# A nanobody against a Bacillales histidine phosphatase family protein

The starting design is a nanobody (VHH) that sits across several strands, helical residues and adjoining loops of a histidine phosphatase family protein from Bacillales. All structures here are modeled, and the effects on binding are estimates that no experiment has tested.

Target sequence: MDIWLIRHGETDWNVSGRVQGWTDIPLNQTGRTQAQKLASYLEGIPFRQIYASDLSRALNTARAIAEKTGTPISTTRRLREQYFGQAEGLLREEKERRFPNGIPGAETPHDVEQRISQFLTDLVATPVQGRVILATHGGVVRAALRWLGQQNEPIDNTSITCLKYEGGAFRITAINATPHLLTPASLPTVSRMDISQHG

Starting nanobody: QVQLVESGGGLVQAEGSLRLSCLVSGDIFGFFEMGWYRQAPGKQREFVARIFFDGITLYADSVRGRFTISKDNSKKTLYLQMGSLQPEDTAVYYCRLVSGGEYWGQGTQVTVSS

Structure prediction before any mutation:
Amino acid sequence: MDIWLIRHGETDWNVSGRVQGWTDIPLNQTGRTQAQKLASYLEGIPFRQIYASDLSRALNTARAIAEKTGTPISTTRRLREQYFGQAEGLLREEKERRFPNGIPGAETPHDVEQRISQFLTDLVATPVQGRVILATHGGVVRAALRWLGQQNEPIDNTSITCLKYEGGAFRITAINATPHLLTPASLPTVSRMDISQHG
Amino acid sequence: QVQLVESGGGLVQAEGSLRLSCLVSGDIFGFFEMGWYRQAPGKQREFVARIFFDGITLYADSVRGRFTISKDNSKKTLYLQMGSLQPEDTAVYYCRLVSGGEYWGQGTQVTVSS
């Protein structure tokens, strides 16, 4: 089974650096454009199912994909971002000042790791061959990677992180891929320019 | 530093065949995808074929059934086998690799005469 984790498109609170958690902040215009580029990139790839966080920023990213691929969506709260409770809406710096020792009633990063690891375990318990999408949030993707022993810093909006389950184990096969955001196919013939990255 | 070098282009008669190669050199720790794109004079660059890290392949409708993408990881080479070539396939063909960013080759000219 192949599992493609996708972080939702950009929101205004991503731009301003505000903690979102379970607060239902919608995609901004950039985020909608990112979602459309992702959906066009995925067109023609066979997916069996999209599982989406029920928060609108993730669900609407999933809907763009479903429109292009014809893949069904199932929503779940288990794919929601980390719950930040009272810190939701604060700038990240304000959260750190107000809650240096943790946020009462919120989830910890470990709680998110337990939640996503159990979701992935339940998912692969079904005798299904093929490829699924998890439309989710940056904290959840990072938690899945931590569970598999990978400390990883950047998970960009609409990035693709791939896991493979085979032989009774998960393996990370790609992290933070954004091929749909790099160089458009309509660019002029000179495309070796300065946007290349080192491996 | 990663570099992509295409080869195998040239002049061929309609209904003929060519095989393009793309040699990857430099340090690369893995890739998400590799692919072929083409650009005819006065036209936008268009997708031709791509292959993902897991071996899944996708083709543009205009080439499906005529072109085959493949890779040889031991030779660090991407291939495009092009069959049943038509004048409309005349273009500069570019190799692309996606890893943490993207890399492009310089292109190789394919000219199909009628």

Numbering runs sequentially along each chain and follows no antibody scheme. In CDR1, binder Phe32 lies in a hydrophobic patch of the target that includes Trp4, Tyr41, Ile160 and Pro179. Binder Glu33 and Arg50 hydrogen-bond to target Tyr41. In CDR2, binder Phe52 rests against target Trp4, Tyr41 and Ile45, while binder Asp54 forms a salt bridge with target Arg131. CDR3 reaches target Pro179 and Leu182.

Every edit is in the binder. Each variant is made from, and compared with, the best design so far, called the baseline.

## Around target Tyr41 and the loop beside it

The variant with p.Glu33Ile, p.Leu58Phe and p.Arg96Lys is a poorer predicted binder than the starting design. In the baseline, Glu33 hydrogen-bonds to target Tyr41, Leu58 lies against target Gly44 and Ile45, and Arg96 hydrogen-bonds to the backbone of target Pro179. Isoleucine cannot make a side-chain hydrogen bond, which may contribute, but the variant has no reliable placement and no edit can be singled out.

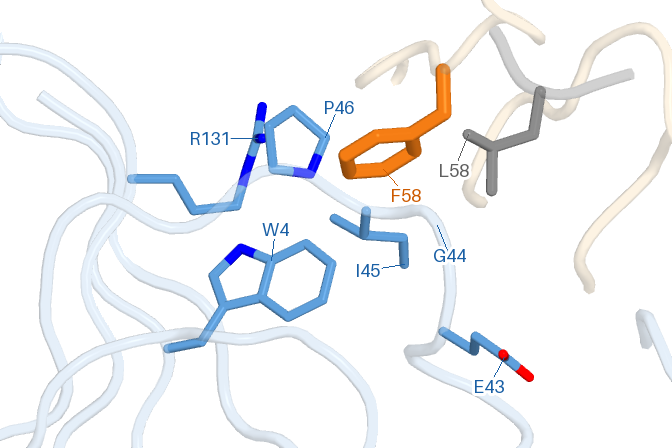
The p.Leu58Phe site, with the old side chain in gray, the new one in orange and target residues including Gly44, Ile45 and Pro46 in blue. Throughout, dashed lines are the polar contacts of just the one model drawn; the text counts only contacts that most of the models share.

Combining p.Ile56Thr, p.Leu58Gln and p.Tyr103Asp also gives a poorer predicted binder. Polar groups replace Ile56, which leans on target Arg131, and Leu58 at the target loop, while binder Tyr103 has no lasting contact to lose. Reduced hydrophobic packing is a possible cause, though the new contacts are uncertain.

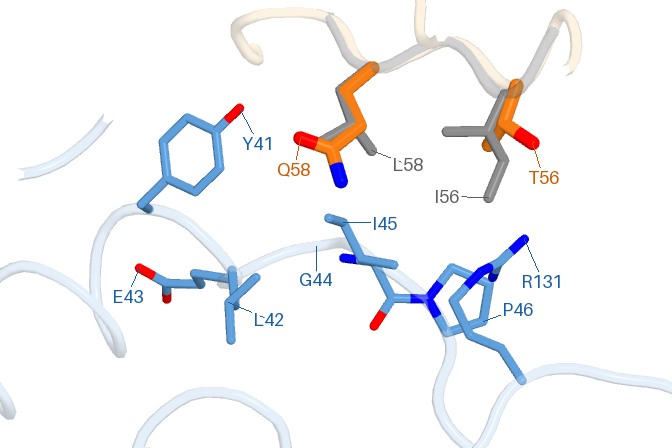
The p.Leu58Gln and p.Ile56Thr edits, overlaid on the baseline pose near target Gly44, Ile45 and Arg131.

## The hydrophobic patch and its surroundings

With p.Phe32Leu alone, the nanobody is a far better predicted binder, and this becomes the baseline. Leucine keeps the contacts with target Trp4, Tyr41, Ile160, Ala177 and Pro179 but gives up Cys162 and Ala174. The nanobody shifts: its Phe31 gains a backbone-to-backbone hydrogen bond with target Thr173, and its Glu33 stops packing against target Tyr41. The smaller side chain probably lets CDR1 settle against the target strand while still filling the patch.

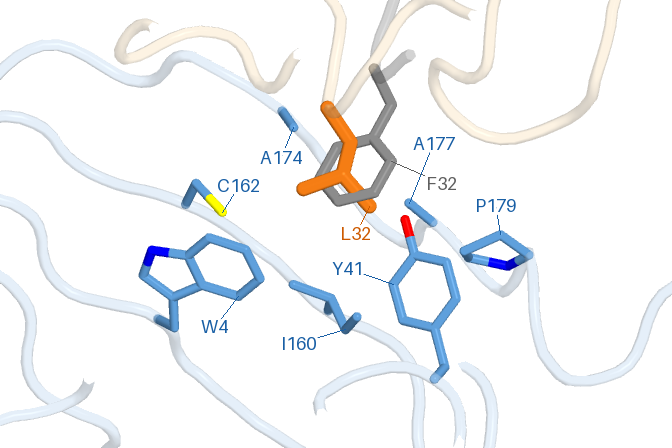
The p.Phe32Leu edit among target Trp4, Tyr41, Ile160, Cys162, Ala174, Ala177 and Pro179.

Together, p.Gly30Pro, p.Arg96Glu and p.Gly100Arg make a far poorer predicted binder. The original residues only graze the target: Gly30 at target Thr173, Arg96 at target Pro179 and Leu182, and Gly100 along target Ile175 to Thr178. The variant cannot be placed with confidence. Replacing both glycines may restrict the loops, and the altered charges could also matter.

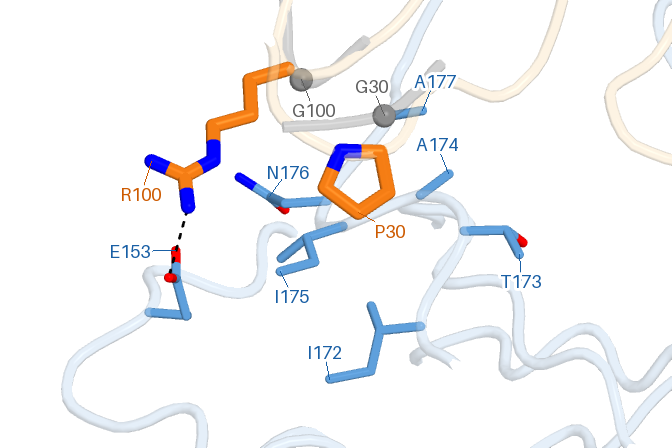
The p.Gly100Arg and p.Gly30Pro edits beside target Ile172 through Ala177.

The p.Leu58Tyr variant is a poorer predicted binder. Leucine's packing against target Gly44 gives way to a hydrogen bond with that residue's backbone. Binder Glu33 gains packing against target Tyr41 as binder Arg50 loses it, and binder Gln39 meets target Leu187. The added hydrogen bond apparently does not offset the cost of accommodating tyrosine.

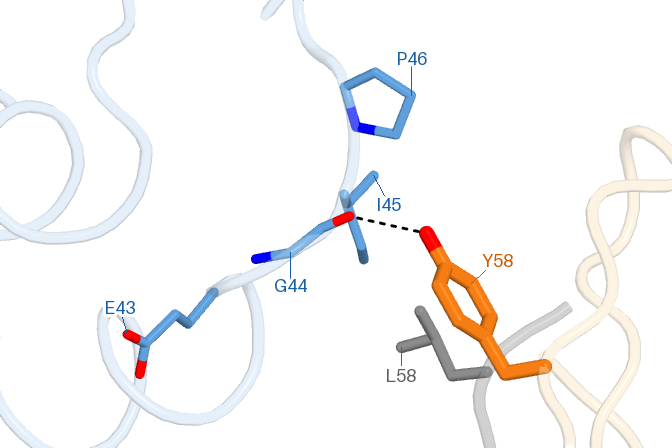
The p.Leu58Tyr edit at the target loop from Glu43 to Pro46.

Introducing p.Arg50Tyr, p.Phe52Ile and p.Glu102Phe yields a far poorer predicted binder, with no dependable pose. In the baseline, Arg50 and Phe52 both press on target Tyr41, Phe52 also covers target Trp4 and Ile45, and Glu102 meets target Leu182. Disturbed aromatic packing is a plausible explanation, but the edits are not tested separately.

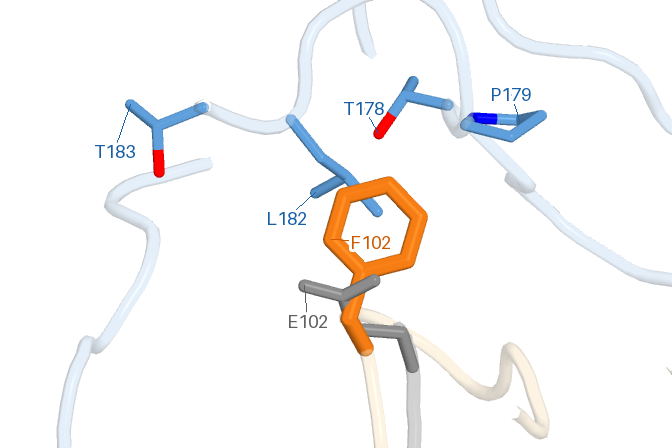
The p.Glu102Phe edit, superimposed on the baseline pose near target Pro179 and Leu182.

A variant carrying p.Phe31Pro, p.Arg96His and p.Tyr103Leu is likewise a far poorer predicted binder. Before the edits, Phe31 pairs with the backbone of target Thr173, whereas binder Arg96 and Tyr103 have little or no contact. Proline lacks an amide hydrogen and constrains the backbone, so it may disrupt that pairing, although the model is too uncertain to show this.

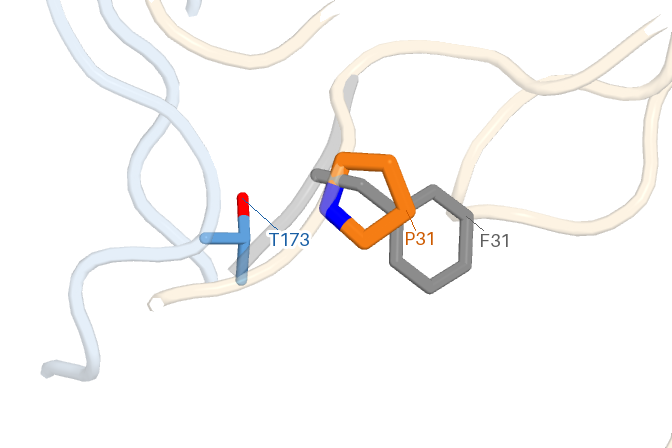
The p.Phe31Pro edit next to target Thr173.

The set p.Leu32Phe, p.Ile56Ser and p.Ser99Val produces a much poorer predicted binder, whose position on the target is unresolved. It returns the larger ring to the patch, shortens the side chain lying on target Pro46 and Arg131, and replaces a serine that skims target Ile175 and Ala177. Given the earlier single edit at position 32, the reversal probably explains part of the loss.

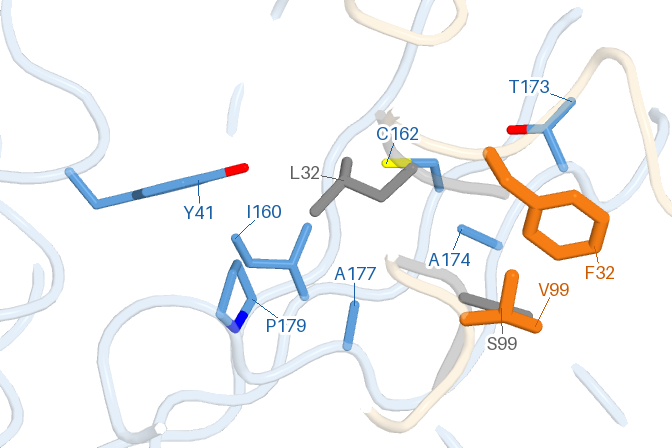
The p.Leu32Phe and p.Ser99Val edits, laid over the baseline pose with target Tyr41, Ile160, Ala177 and Pro179.

## Along target Ile172 to Ala177

On its own, p.Gly30Tyr gives a better predicted binder and joins Leu32 in the baseline. Glycine only brushes target Thr173. With a shift in pose, tyrosine lies across target Ile172, Thr173 and Ile175 and hydrogen-bonds to target Gln150. Its ring seems well suited to this largely nonpolar surface, which has a polar partner within reach.

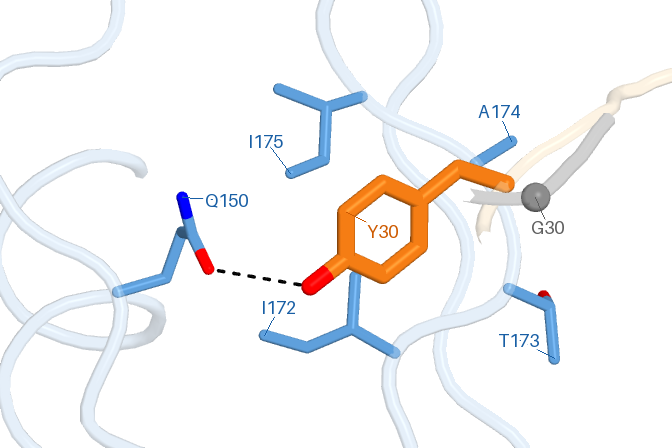
The p.Gly30Tyr edit with target Gln150 and Ile172 through Ile175.

Adding p.Phe31Tyr, p.Ser99Thr and p.Gly100Ser makes a better predicted binder again, and all three are carried forward. Tyr31 retains the backbone bond to target Thr173, binder Thr99 remains in marginal contact, and Ser100 packs against target Asn176, which glycine only grazed. That closer fit may help, but the pose also moves and the gain belongs to the set.

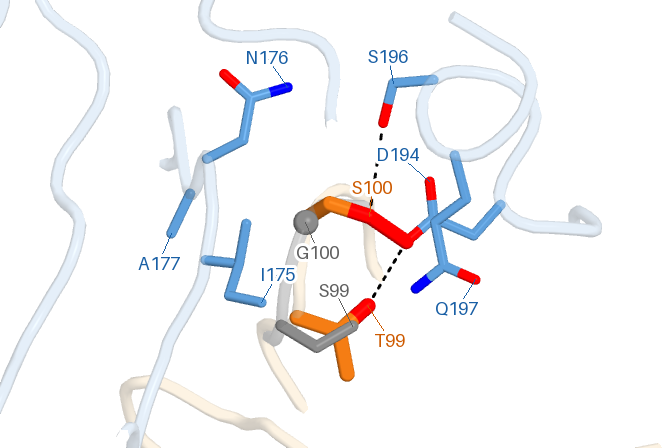
The p.Gly100Ser and p.Ser99Thr edits near target Ile175, Asn176 and Ala177.

After p.Tyr31Thr, the nanobody is a poorer predicted binder. The backbone bond to target Thr173 survives, and binder Arg45 gains a contact with target Pro184, so the contacts do not explain the decline.

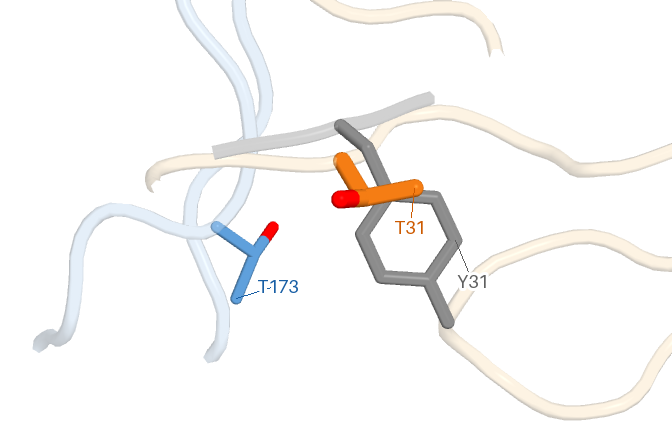
The p.Tyr31Thr edit beside target Thr173.

The combination of p.Tyr31Glu, p.Arg96Phe and p.Gly101Asn is a far poorer predicted binder. Glu31 still bonds to the backbone of target Thr173, Phe96 loses arginine's light touch on target Pro179 and Leu182, and binder position 101 stays unengaged. Binder Ser100 loses its packing against target Asn176, while binder Glu33 gains packing against target Tyr41. These modest changes do not clearly account for so large a drop.

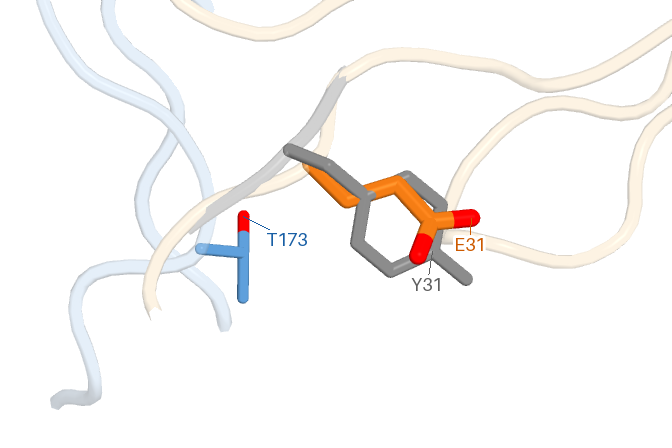
The p.Tyr31Glu edit with target Thr173.

With p.Tyr30Phe, p.Ser100Asp and p.Gly101Asn, the result is a poorer predicted binder. Phe30 keeps most of tyrosine's packing but loses the hydrogen bond to target Gln150. Asp100 still meets target Asn176, and binder Asn101 finds no steady partner. Binder Leu32 and Glu33 gain packing against target Ala174 and Tyr41, respectively. The missing hydroxyl is a reasonable suspect, though the other edits may contribute.

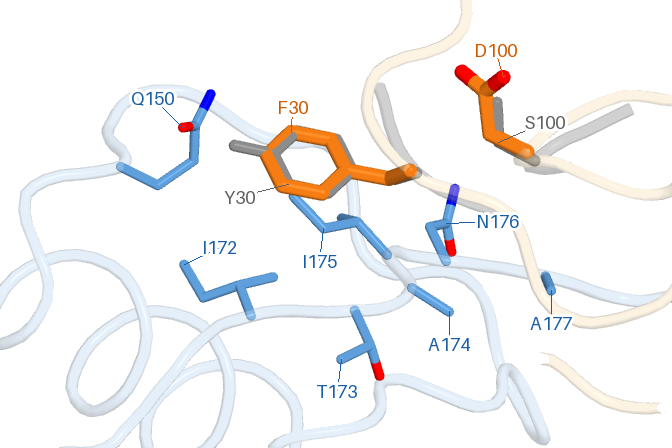
The p.Tyr30Phe and p.Ser100Asp edits with target Gln150 and Ile172 through Ala177.

## Around target Arg131, and the CDR3 periphery

The p.Ile56Val variant is about as good a predicted binder as the baseline, which stays in place. Valine keeps the contact with target Arg131 and exchanges target Pro46 for Ile45, suggesting that a smaller branched hydrophobic residue suffices.

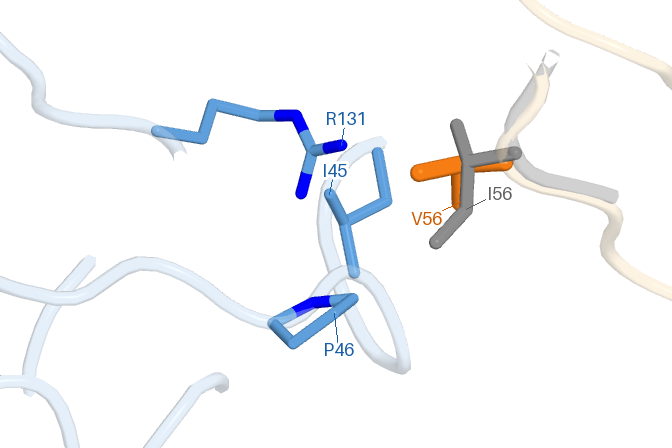
The p.Ile56Val edit among target Ile45, Pro46 and Arg131.

With p.Gly101Arg, predicted binding is essentially unchanged, and the edit is not kept. Neither residue engages the target consistently, and binder Leu58 loses its contact with target Ile45 at no evident cost.

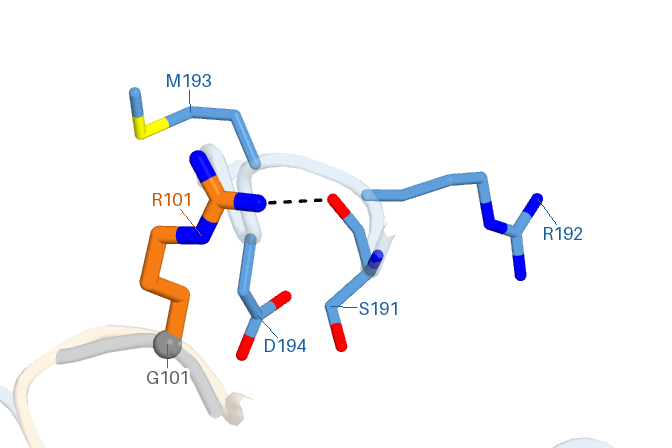
The p.Gly101Arg edit with target Ser191 through Asp194.

Making p.Met34Leu, p.Phe53Val and p.Leu58Gly together gives a comparable predicted binder, so the baseline stands. Position 34 has no stable target contact either way. In a shifted pose, Val53 holds target Thr173 but loses Cys162, and Gly58 gives up target Gly44 and Ile45. Those lost contacts appear dispensable, at least in this combination.

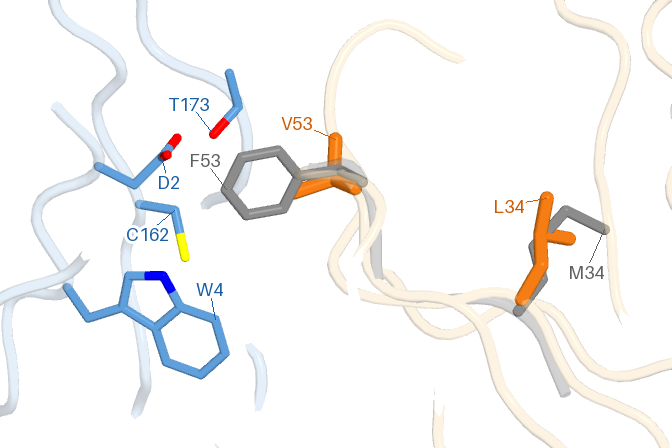
The p.Phe53Val and p.Met34Leu edits with target Asp2, Trp4, Cys162 and Thr173.

The single edit p.Ile56Glu leaves a far poorer predicted binder with no trustworthy pose. Isoleucine lies against target Pro46 and Arg131, and although glutamate might seem a natural partner for arginine, this position appears to favor nonpolar packing. Another negative charge near binder Asp54 and target Asp2 may also be unfavorable.

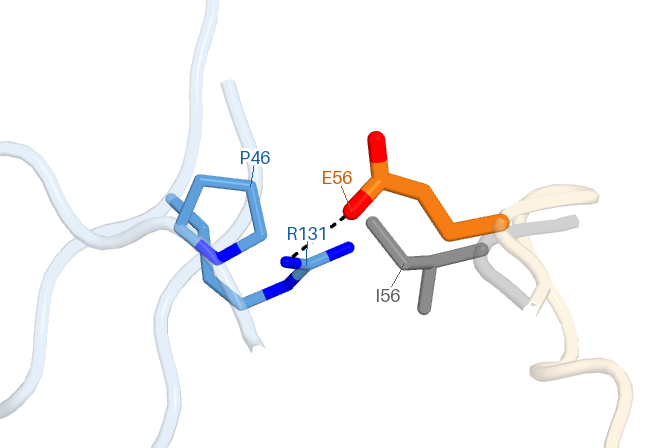
The p.Ile56Glu edit beside target Pro46 and Arg131.

The variant with p.Phe29Pro, p.Asp54Glu and p.Ile56Val is a better predicted binder and becomes the baseline. Glu54 keeps the salt bridge to target Arg131 and stays close to the like-charged target Asp2. It adds packing against target Trp4 and Arg131 and a hydrogen bond to that tryptophan. Val56 retains target Arg131 but loses Pro46, and position 29 has no steady contact before or after. Since p.Ile56Val alone is neutral, glutamate's longer reach is a plausible cause, but an effect of proline on CDR1 cannot be excluded.

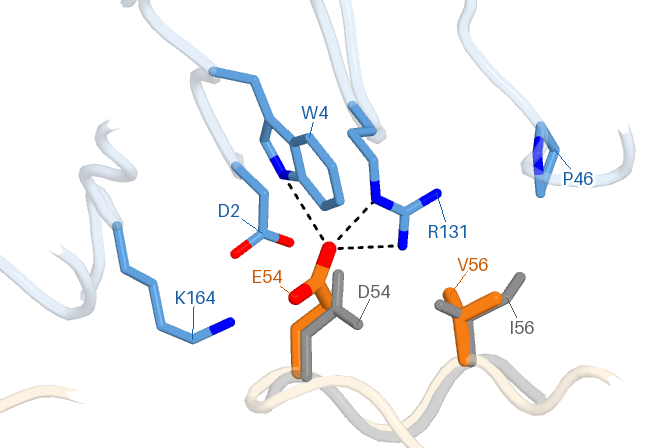
The p.Asp54Glu and p.Ile56Val edits near target Asp2, Trp4, Pro46 and Arg131.

## The interface as a whole

This baseline is the best design overall and a far better predicted binder than the start, with a confidently modeled interface. It carries p.Phe29Pro, p.Gly30Tyr, p.Phe31Tyr, p.Phe32Leu, p.Asp54Glu, p.Ile56Val, p.Ser99Thr and p.Gly100Ser.

Final nanobody: QVQLVESGGGLVQAEGSLRLSCLVSGDIPYYLEMGWYRQAPGKQREFVARIFFEGVTLYADSVRGRFTISKDNSKKTLYLQMGSLQPEDTAVYYCRLVTSGEYWGQGTQVTVSS

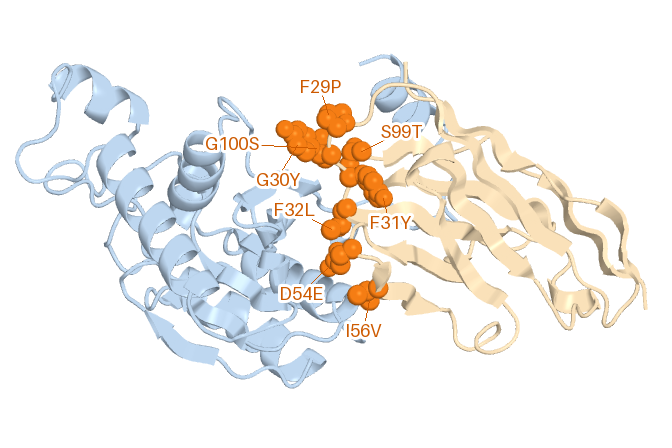
The final complex, with the target in pale blue, the binder in pale orange and side chains that differ from the start as orange spheres.

The predictions favor a binder anchored through CDR1. Single edits support leucine over phenylalanine at position 32, in the target's Trp4 and Tyr41 patch, and tyrosine at 30, covering the target strand and reaching its Gln150. Position 31 pairs with the backbone of target Thr173 and does better as tyrosine than as threonine.

In CDR2, the favored design keeps Arg50 and the aromatic Phe52 against target Tyr41. Target Arg131 is best served by an acidic residue at binder position 54 and isoleucine or valine at 56. Binder Glu54 and the small Ser100 in CDR3 have support only as parts of combinations, while positions 53 and 101 appear more tolerant.

The predictions argue against glutamate at 56 and tyrosine at 58. They also suggest caution with proline at 30 or 31 and with replacing binder Arg50, Phe52 or Arg96, although those losses all come from variants with several edits.